Mutating a minibinder against the acetylase RimI

The starting design was a 73-residue minibinder with three helices and a long acidic loop, set against a mostly helical face of ribosomal protein S18 acetylase RimI from Alkalibacterium. All structures and outcomes here are computed predictions, not measurements.

Target: MSADTLIYRAIEKKDYAAAAQLIKDTWQYEKVASSNNALHMAYVFLYSSLAHHNFSQVALREGKLAGLILGRTNEVPLKEKRYYLNMGYYLIRLLLTSEGKQAVQSFRRNLQVNQALLKQTYETYDGELTFFAVDASTRQSGIGSHLFHSYLTFMQNEGARTFRLFTDTSCTYAFYESKGMTRIGAVTRRMPFLDKEMSFFLYRGDLQELING

Starting design: MRDAFLKAVKKKLKKLPEDDADEYLAAVMSGDDDDDFDFDFDDDDDDTTPDDFEEFVEFIFEAYDEDSDDYFN

The predicted pose of the binder on its target:
């Protein structure tokens, strides 16, 4: 019998709980919030990403979520009200606590930073990689490269030339540089909820260069 | 201020069928930390559109802003 089963497929509703845990760990929400609020923050992020995605892939190793990638093109599929209802639910849950109010304010500031990064460039993009993470215990197993390549293949098949991503110093952003992506913007902000300075980055990918280089 | 916010939330949900709105509000008020909720109301039987709920989320998201929000000031 095989001892190591590895499956790649689109995200399904049954994956959402594990995906939220991966998001929570990737963004380190438990360093700045209680476990319950940290999980609610992760669900807000998940449903926000799902609301605009038209590409997803999960990596399942031995039936456990080992990695996740979410992305979109400019031609997003039909909006689904369930994503917005669930995002609203978790936002309301956060707003009912003092700690959660600060978490919502932090999300708002992050959106403002991303908007500022976009306004500093005159480039248009054909899509966005909105979330990408691999579980820490399965790093250097090739899962991350597989997920990233699957995203590049999807974007190429959609006729896209370029895409963007937003990241920050809490992530392993060196991965994107190692794949040939270019950092085209950076800002540094003090994040009161996190009680520290963070740098925020905008990266650009050129599909012809990333696939052929 | 919390009561005013939740009343406004209920008002924003009036386009949903009453049973769905009641279920959603009951989940919000119960606060059971052990359950992961995933609402999936039937789209075919109501007067709402996805844009209605995008506006709903925007309303919720803007309900607290330390610089400008009346509900929590």
């Amino acid at each position: 019998m095989s001892a190591d089963t590895l499956i790649y497929r689109a995200i399904e509703k049954k994956d959402y709980a594990a995906a939220a845990q991966l998001i929570k760990d990737t963004w380190q929400y438990e360093k700045v919030a209680s476990s319950n609020n940290a999980l609610h923050m992760a669900y807000v992020f998940l449903y926000s990403s799902l609301a605009h995605h038209n590409f997803s892939q999960v990596a399942l190793r031995e039936g456990k979520l080992a990695g996740l990638i979410l992305g979109r093109t400019n031609e997003v599929p039909l909006k689904e009200k369930r994503y917005y209802l669930n995002m609203g639910y978790y936002l309301i849950r956060l707003l009912l606590t003092s700690e959660g109010k600060q978490a919502v304010q932090s999300f708002r500031r992050n959106l403002q930073v991303n908007q500022a990064l976009l306004k500093q460039t005159y480039e248009t993009y054909d899509g966005e990689l909105t979330f990408f993470a691999v579980d820490a215990s399965t790093r250097q197993s090739g899962i991350g490269s597989h997920l990233f390549h699957s995203y590049l293949t999807f974007m190429q098949n959609e006729g896209a030339r370029t895409f963007r991503l937003f990241t920050d110093t809490s992530c392993t952003y060196a991965f994107y540089e190692s794949k040939g992506m270019t950092r085209i913007g950076a800002v540094t902000r003090r994040m009161p909820f996190l009680d520290k300075e963070m740098s925020f980055f905008l990266y650009r990918g050129d599909l012809q260069e990333l696939i052929n280089g | 201020m919390r009561d005013a916010f939740l009343k406004a939330v209920k008002k924003k949900l009036k386009k949903l069928p009453e049973d769905d709105a009641d279920e959603y509000l009951a989940a919000v008020m119960s606060g059971d930390d052990d359950d992961d909720f995933d609402f999936d109301f039937d789209d075919d039987d109501d007067d709402t559109t996805p844009d209605d709920f995008e506006e709903f989320v925007e309303f919720i998201f803007e309900a607290y802003d330390e610089d400008s929000d009346d509900y929590f000031n």

The binder's helices covered a hydrophobic stretch of the target from Tyr84 to Leu96, while its acidic residues paired with target Lys13, Lys79, Lys81 and Arg93. Each new design was built on, and compared with, the best so far, called the working design.

The mutations p.Glu54Val and p.Phe56Arg were predicted to destabilize the complex greatly. Binder Glu54 had formed a salt bridge with target Lys79, and Phe56 had grazed target Gly88 and Ile92. No reliable pose emerged, but removing a charge pair and putting arginine beside a nonpolar surface could both have been costly.

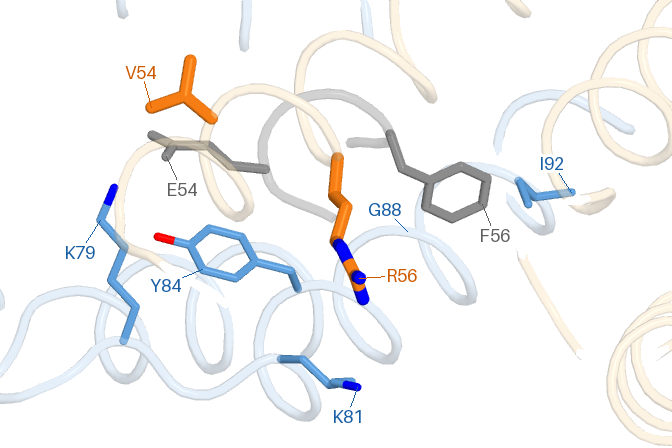
p.Phe56Arg and p.Glu54Val overlaid on the earlier pose near target Lys79, Gly88 and Ile92, with old side chains gray, new ones orange and target residues blue. These views use one predicted model apiece and draw its polar contacts as dashes; some don't hold up in repeat predictions, and the text doesn't count them.

With p.Phe56Tyr, p.Phe61Ile and p.Ala63Phe, the modelled interaction got weaker. Binder Tyr56 lay against target Leu85, and Phe63 found no lasting partner. The smaller Ile61 kept target Leu91 and Arg108 but lost Val104, Phe107 and Leu111, although which mutation mattered was unclear.

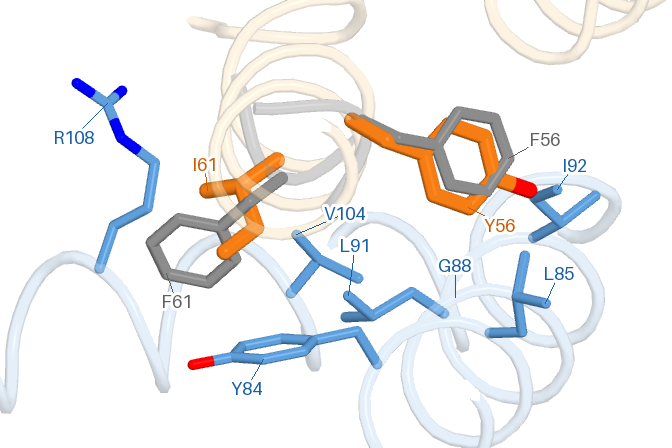
p.Phe61Ile and p.Phe56Tyr with target Leu85, Leu91, Val104 and Arg108.

Combining p.Ala27Val, p.Phe56Trp and p.Phe72Leu was expected to reduce affinity sharply. The original residues had touched target Tyr89, Ile92 and Lys101, respectively. The design could not be placed with confidence, so crowding by the larger valine or tryptophan remained a guess.

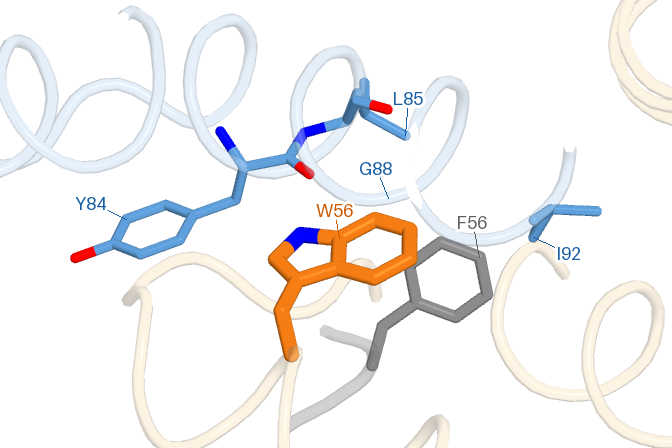
p.Phe56Trp overlaid on the earlier pose near target Leu85, Gly88 and Ile92.

The pair p.Val28Thr and p.Phe39Tyr made the modelled interaction much weaker. Binder Val28 had rested on target Tyr89 and Ile92, and Phe39 on Asn86 and Tyr89. Each mutation introduced a hydroxyl, perhaps hard to bury there, but no trustworthy pose was available to check.

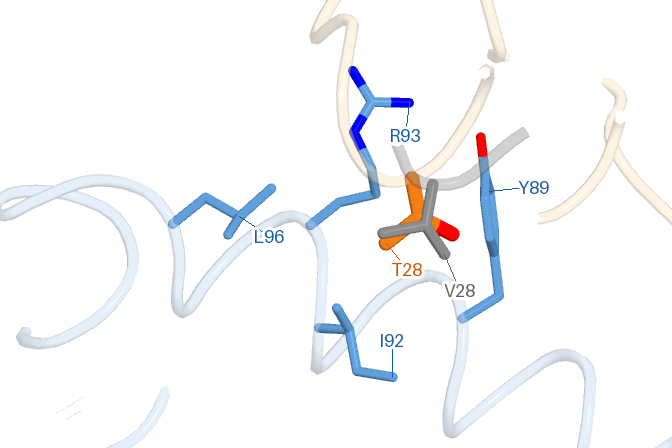
p.Val28Thr with target Tyr89, Ile92, Arg93 and Leu96.

A large predicted destabilization followed p.Phe39Leu and p.Thr48Val. Binder Leu39 kept a backbone hydrogen bond to target Asn86 but lost the ring's packing against Asn86 and Tyr89. Val48, lacking a hydroxyl, gave up the hydrogen bond to target Lys81.

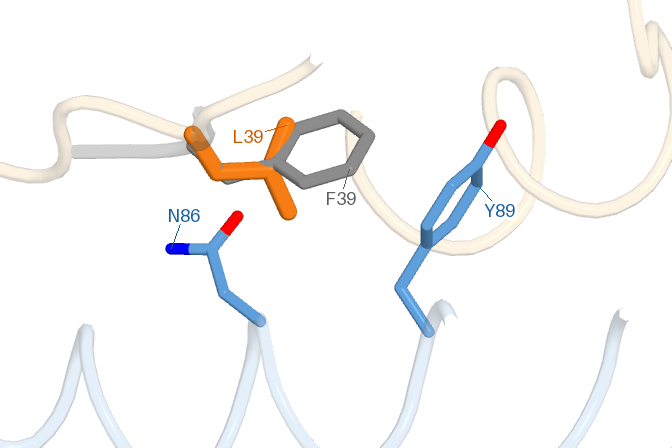
p.Phe39Leu with target Asn86 and Tyr89.

Together, p.Asp38Gln, p.Pro50Met and p.Glu62Met were expected to reduce affinity. Neutral Gln38 lost the salt bridge to target Lys13 and the hydrogen bond to Asn86, while Met62 still only brushed target Arg108. Met50 covered more surface, but nearby salt bridges to target Lys79 and Lys81 disappeared, possibly outweighing that gain.

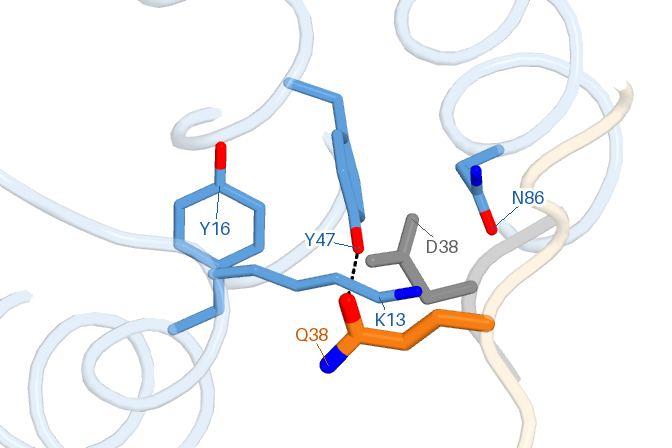
p.Asp38Gln with target Lys13, Tyr16, Tyr47 and Asn86.

After p.Glu66Tyr and p.Phe72Tyr, predicted affinity was essentially unchanged. Neither tyrosine held on to the target, so binder Glu66's salt bridge to target Arg109 and Phe72's packing on target Lys101 appeared dispensable.

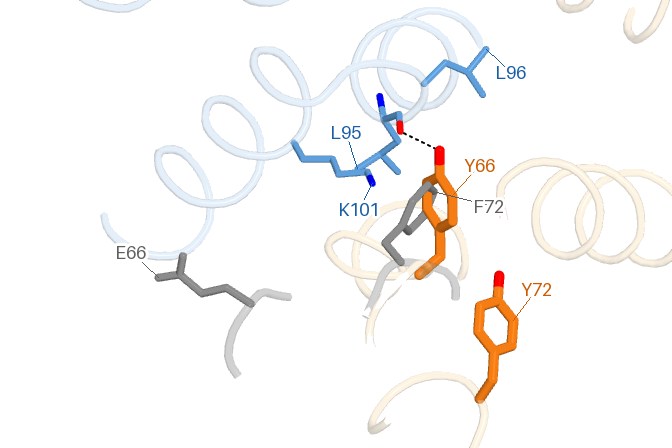
p.Glu66Tyr and p.Phe72Tyr near target Leu95, Leu96 and Lys101, with the old binder overlaid on the new pose.

The mutations p.Asp43Tyr and p.Glu66Asn were predicted to destabilize the complex. Salt bridges to target Lys81 and Arg109 vanished without replacement. Since losing binder Glu66 had just been tolerated, the change at Asp43 was the likelier cause.

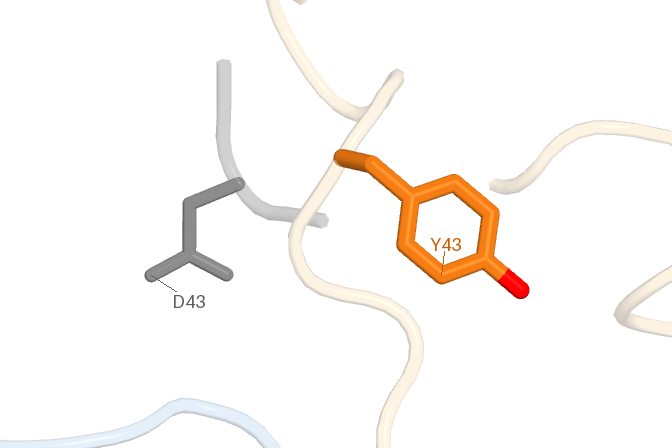
p.Asp43Tyr, with the old binder overlaid on the new pose and no target residue near enough to draw.

With p.Phe39Ser, p.Glu62Asp and p.Glu66Tyr, the modelled interaction weakened greatly. None of the new residues kept a steady contact. Binder positions 62 and 66 had seemed to contribute little, which pointed to the removal of Phe39's ring from target Asn86 and Tyr89.

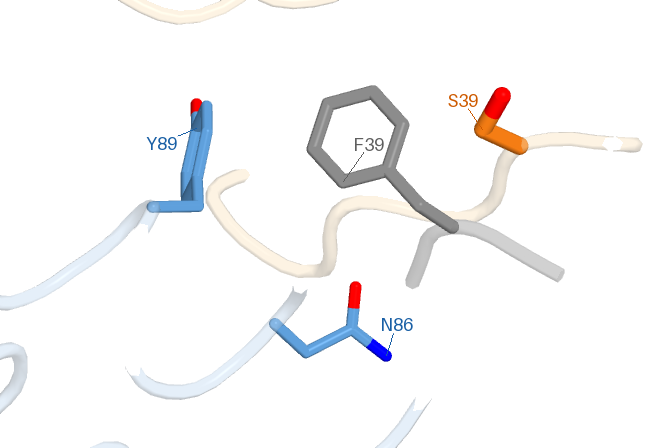
p.Phe39Ser with target Asn86 and Tyr89.

Introducing p.Phe37Tyr and p.Asp38Glu left the complex's predicted stability about the same. Binder Tyr37 preserved the contacts with target Tyr89 and Tyr90. Glu38 lost target Lys13 and Asn86 but, like glutamine earlier, retained Tyr16 and Tyr47, suggesting that this salt bridge was not essential.

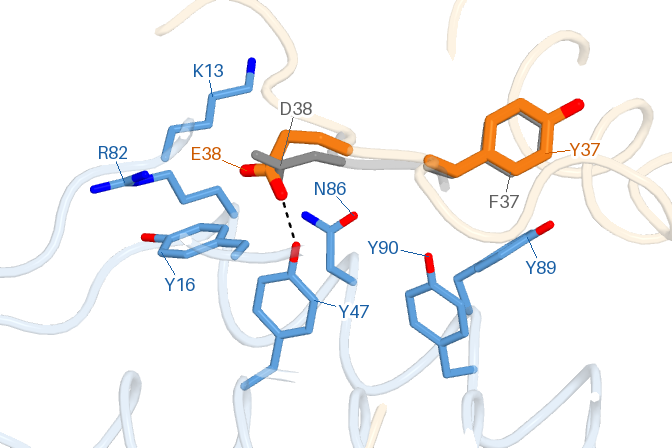
p.Asp38Glu and p.Phe37Tyr with target Lys13, Tyr16, Tyr47, Tyr89 and Tyr90.

The combination of p.Phe5His, p.Pro50Asp and p.Tyr64Phe was expected to reduce affinity severely. The more polar His5 left target Ile92 and Leu95, and Phe64 kept only Leu95, losing hydrogen bonds to Gln102 and Arg108. Binder Asp50 moved toward target Pro77 and Leu78, and salt bridges to Lys79 and Lys81 broke.

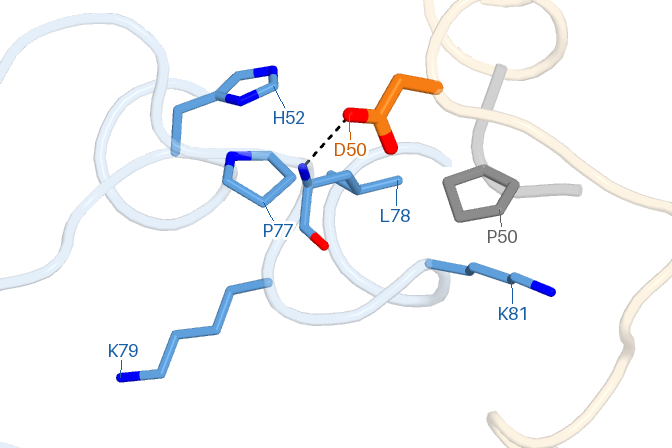
p.Pro50Asp with target Pro77, Leu78, Lys79 and Lys81.

The pair p.Asp35Val and p.Ile60Leu was predicted to stabilize the complex. Binder Asp35 had made no steady contact, whereas valine packed against target Tyr89 and Tyr90. Leu60 kept target Leu91 and Ile92 and also reached Gly88 and Leu95. Either could have helped by burying more nonpolar surface, and both were carried into the working design.

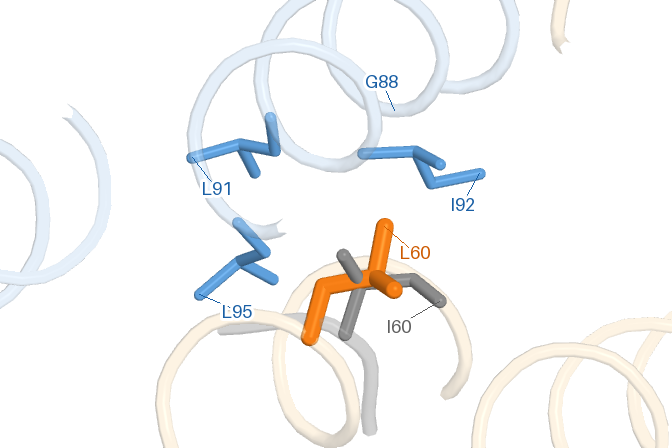
p.Ile60Leu with target Gly88, Leu91, Ile92 and Leu95.

Adding p.Asp32Glu and p.Phe61Leu barely altered the modelled interaction. Binder Glu32 preserved a backbone hydrogen bond to target Tyr89. Leu61 kept only Leu91 of the ring's broad patch on the target, and the contacts did not explain why this cost so little. Neither mutation was kept.

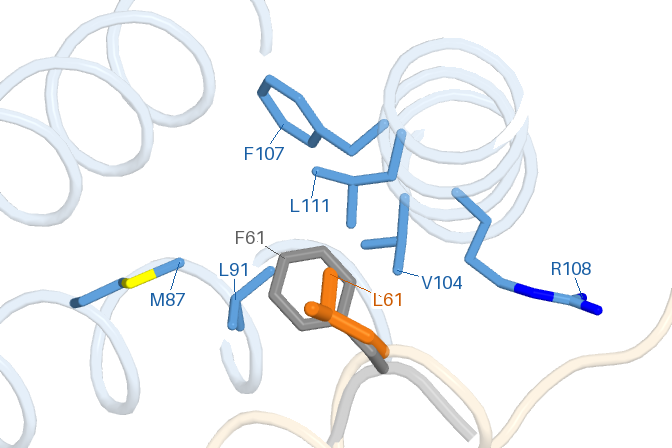
p.Phe61Leu with target Met87, Leu91, Val104, Phe107 and Arg108.

Predicted affinity fell with p.Phe5Leu, p.Pro50Leu and p.Glu54Gln. Binder Leu5 retained target Leu95 but no longer reached Ile92 or Leu96, and Leu50 traded target Lys81 for Tyr84. Gln54 hydrogen-bonded to Tyr84 but lost the salt bridge to Lys79. Thinner packing and lost charge pairing were both plausible causes.

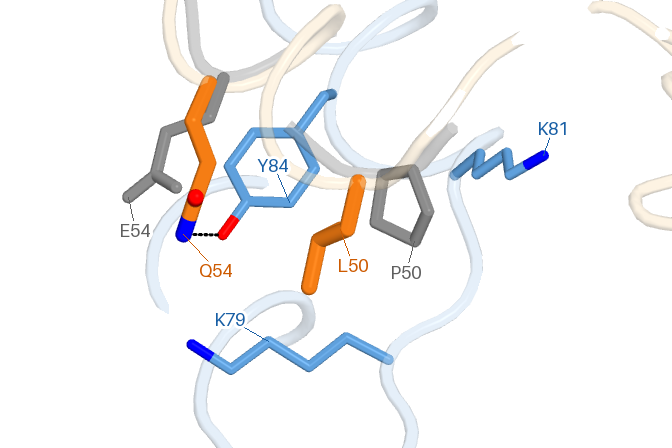
p.Pro50Leu and p.Glu54Gln with target Lys79, Lys81 and Tyr84.

The mutations p.Ala21Leu, p.Tyr24Phe and p.Phe53Leu were expected to enhance affinity. Binder Leu21 made no lasting target contact, and Leu53 kept target Lys81, Tyr84 and Leu85. Phe24 still packed on target Leu85, Tyr89 and Ile92, without the hydroxyl's hydrogen bonds to their backbone at Leu85 and Tyr89. Binder Asp33 regained target Asn36, but the contacts did not clearly explain the improvement. All three mutations joined the working design.

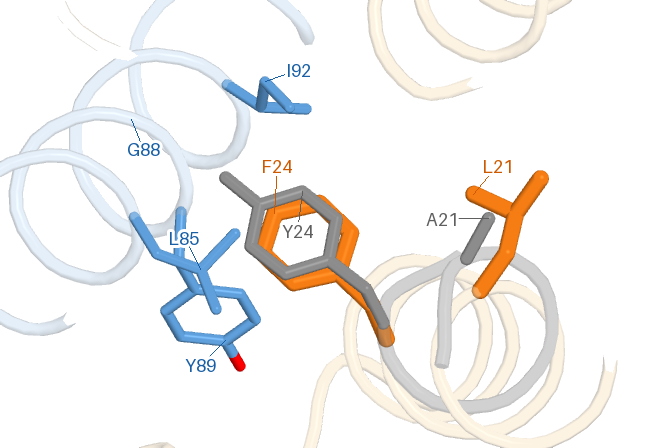
p.Tyr24Phe and p.Ala21Leu with target Leu85, Gly88, Tyr89 and Ile92.

With p.Asp32Glu, p.Pro50Leu and p.Glu62Phe, the modelled interaction was about as strong as before. Binder Glu32 made backbone hydrogen bonds to target Tyr89 and Arg93, Leu50 again traded Lys81 for Tyr84, and Phe62 lay against Arg108. The pose shifted and bonds to target Asn36 and Tyr43 were lost, perhaps cancelling the gains. The working design was retained.

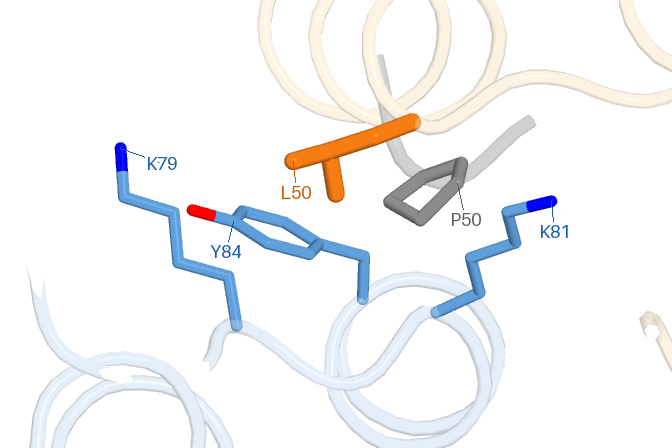
p.Pro50Leu with target Lys79, Lys81 and Tyr84.

The best design therefore carried p.Ala21Leu, p.Tyr24Phe, p.Asp35Val, p.Phe53Leu and p.Ile60Leu. It had a confidently modelled interface and was predicted to bind far more strongly than the starting design.

Final design: MRDAFLKAVKKKLKKLPEDDLDEFLAAVMSGDDDVDFDFDFDDDDDDTTPDDLEEFVEFLFEAYDEDSDDYFN

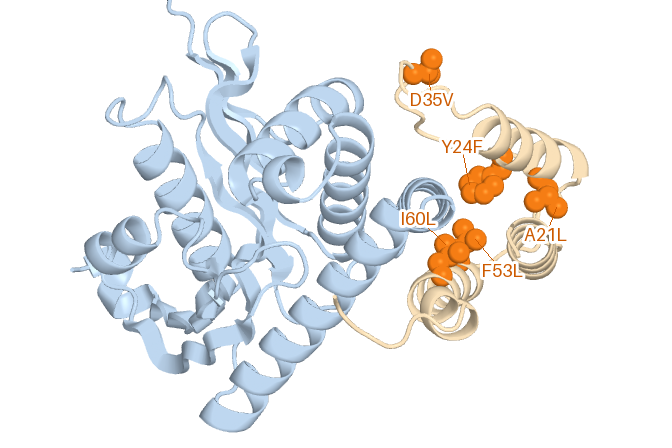
The whole final complex, with the target pale blue, the binder pale orange and side chains that differ from the start as orange spheres.

Overall, the predictions favored close nonpolar coverage of target Leu85, Tyr89, Leu91, Ile92 and Leu95. On the binder, that meant phenylalanine at 5, 24 and 39, valine at 28 and leucine at 53 and 60, with phenylalanine or leucine at 61. Around this core, they favored keeping binder Glu54 and its acidic neighbours facing target Lys79 and Lys81, and a hydrogen-bonding residue at 38 facing target Tyr47. Binder positions 32, 62, 66 and 72 could vary in some combinations. The changes to avoid were replacements of binder Phe5, Phe39, Glu54 or Phe56, all of which accompanied weaker predicted binding, although no mutation was tested alone.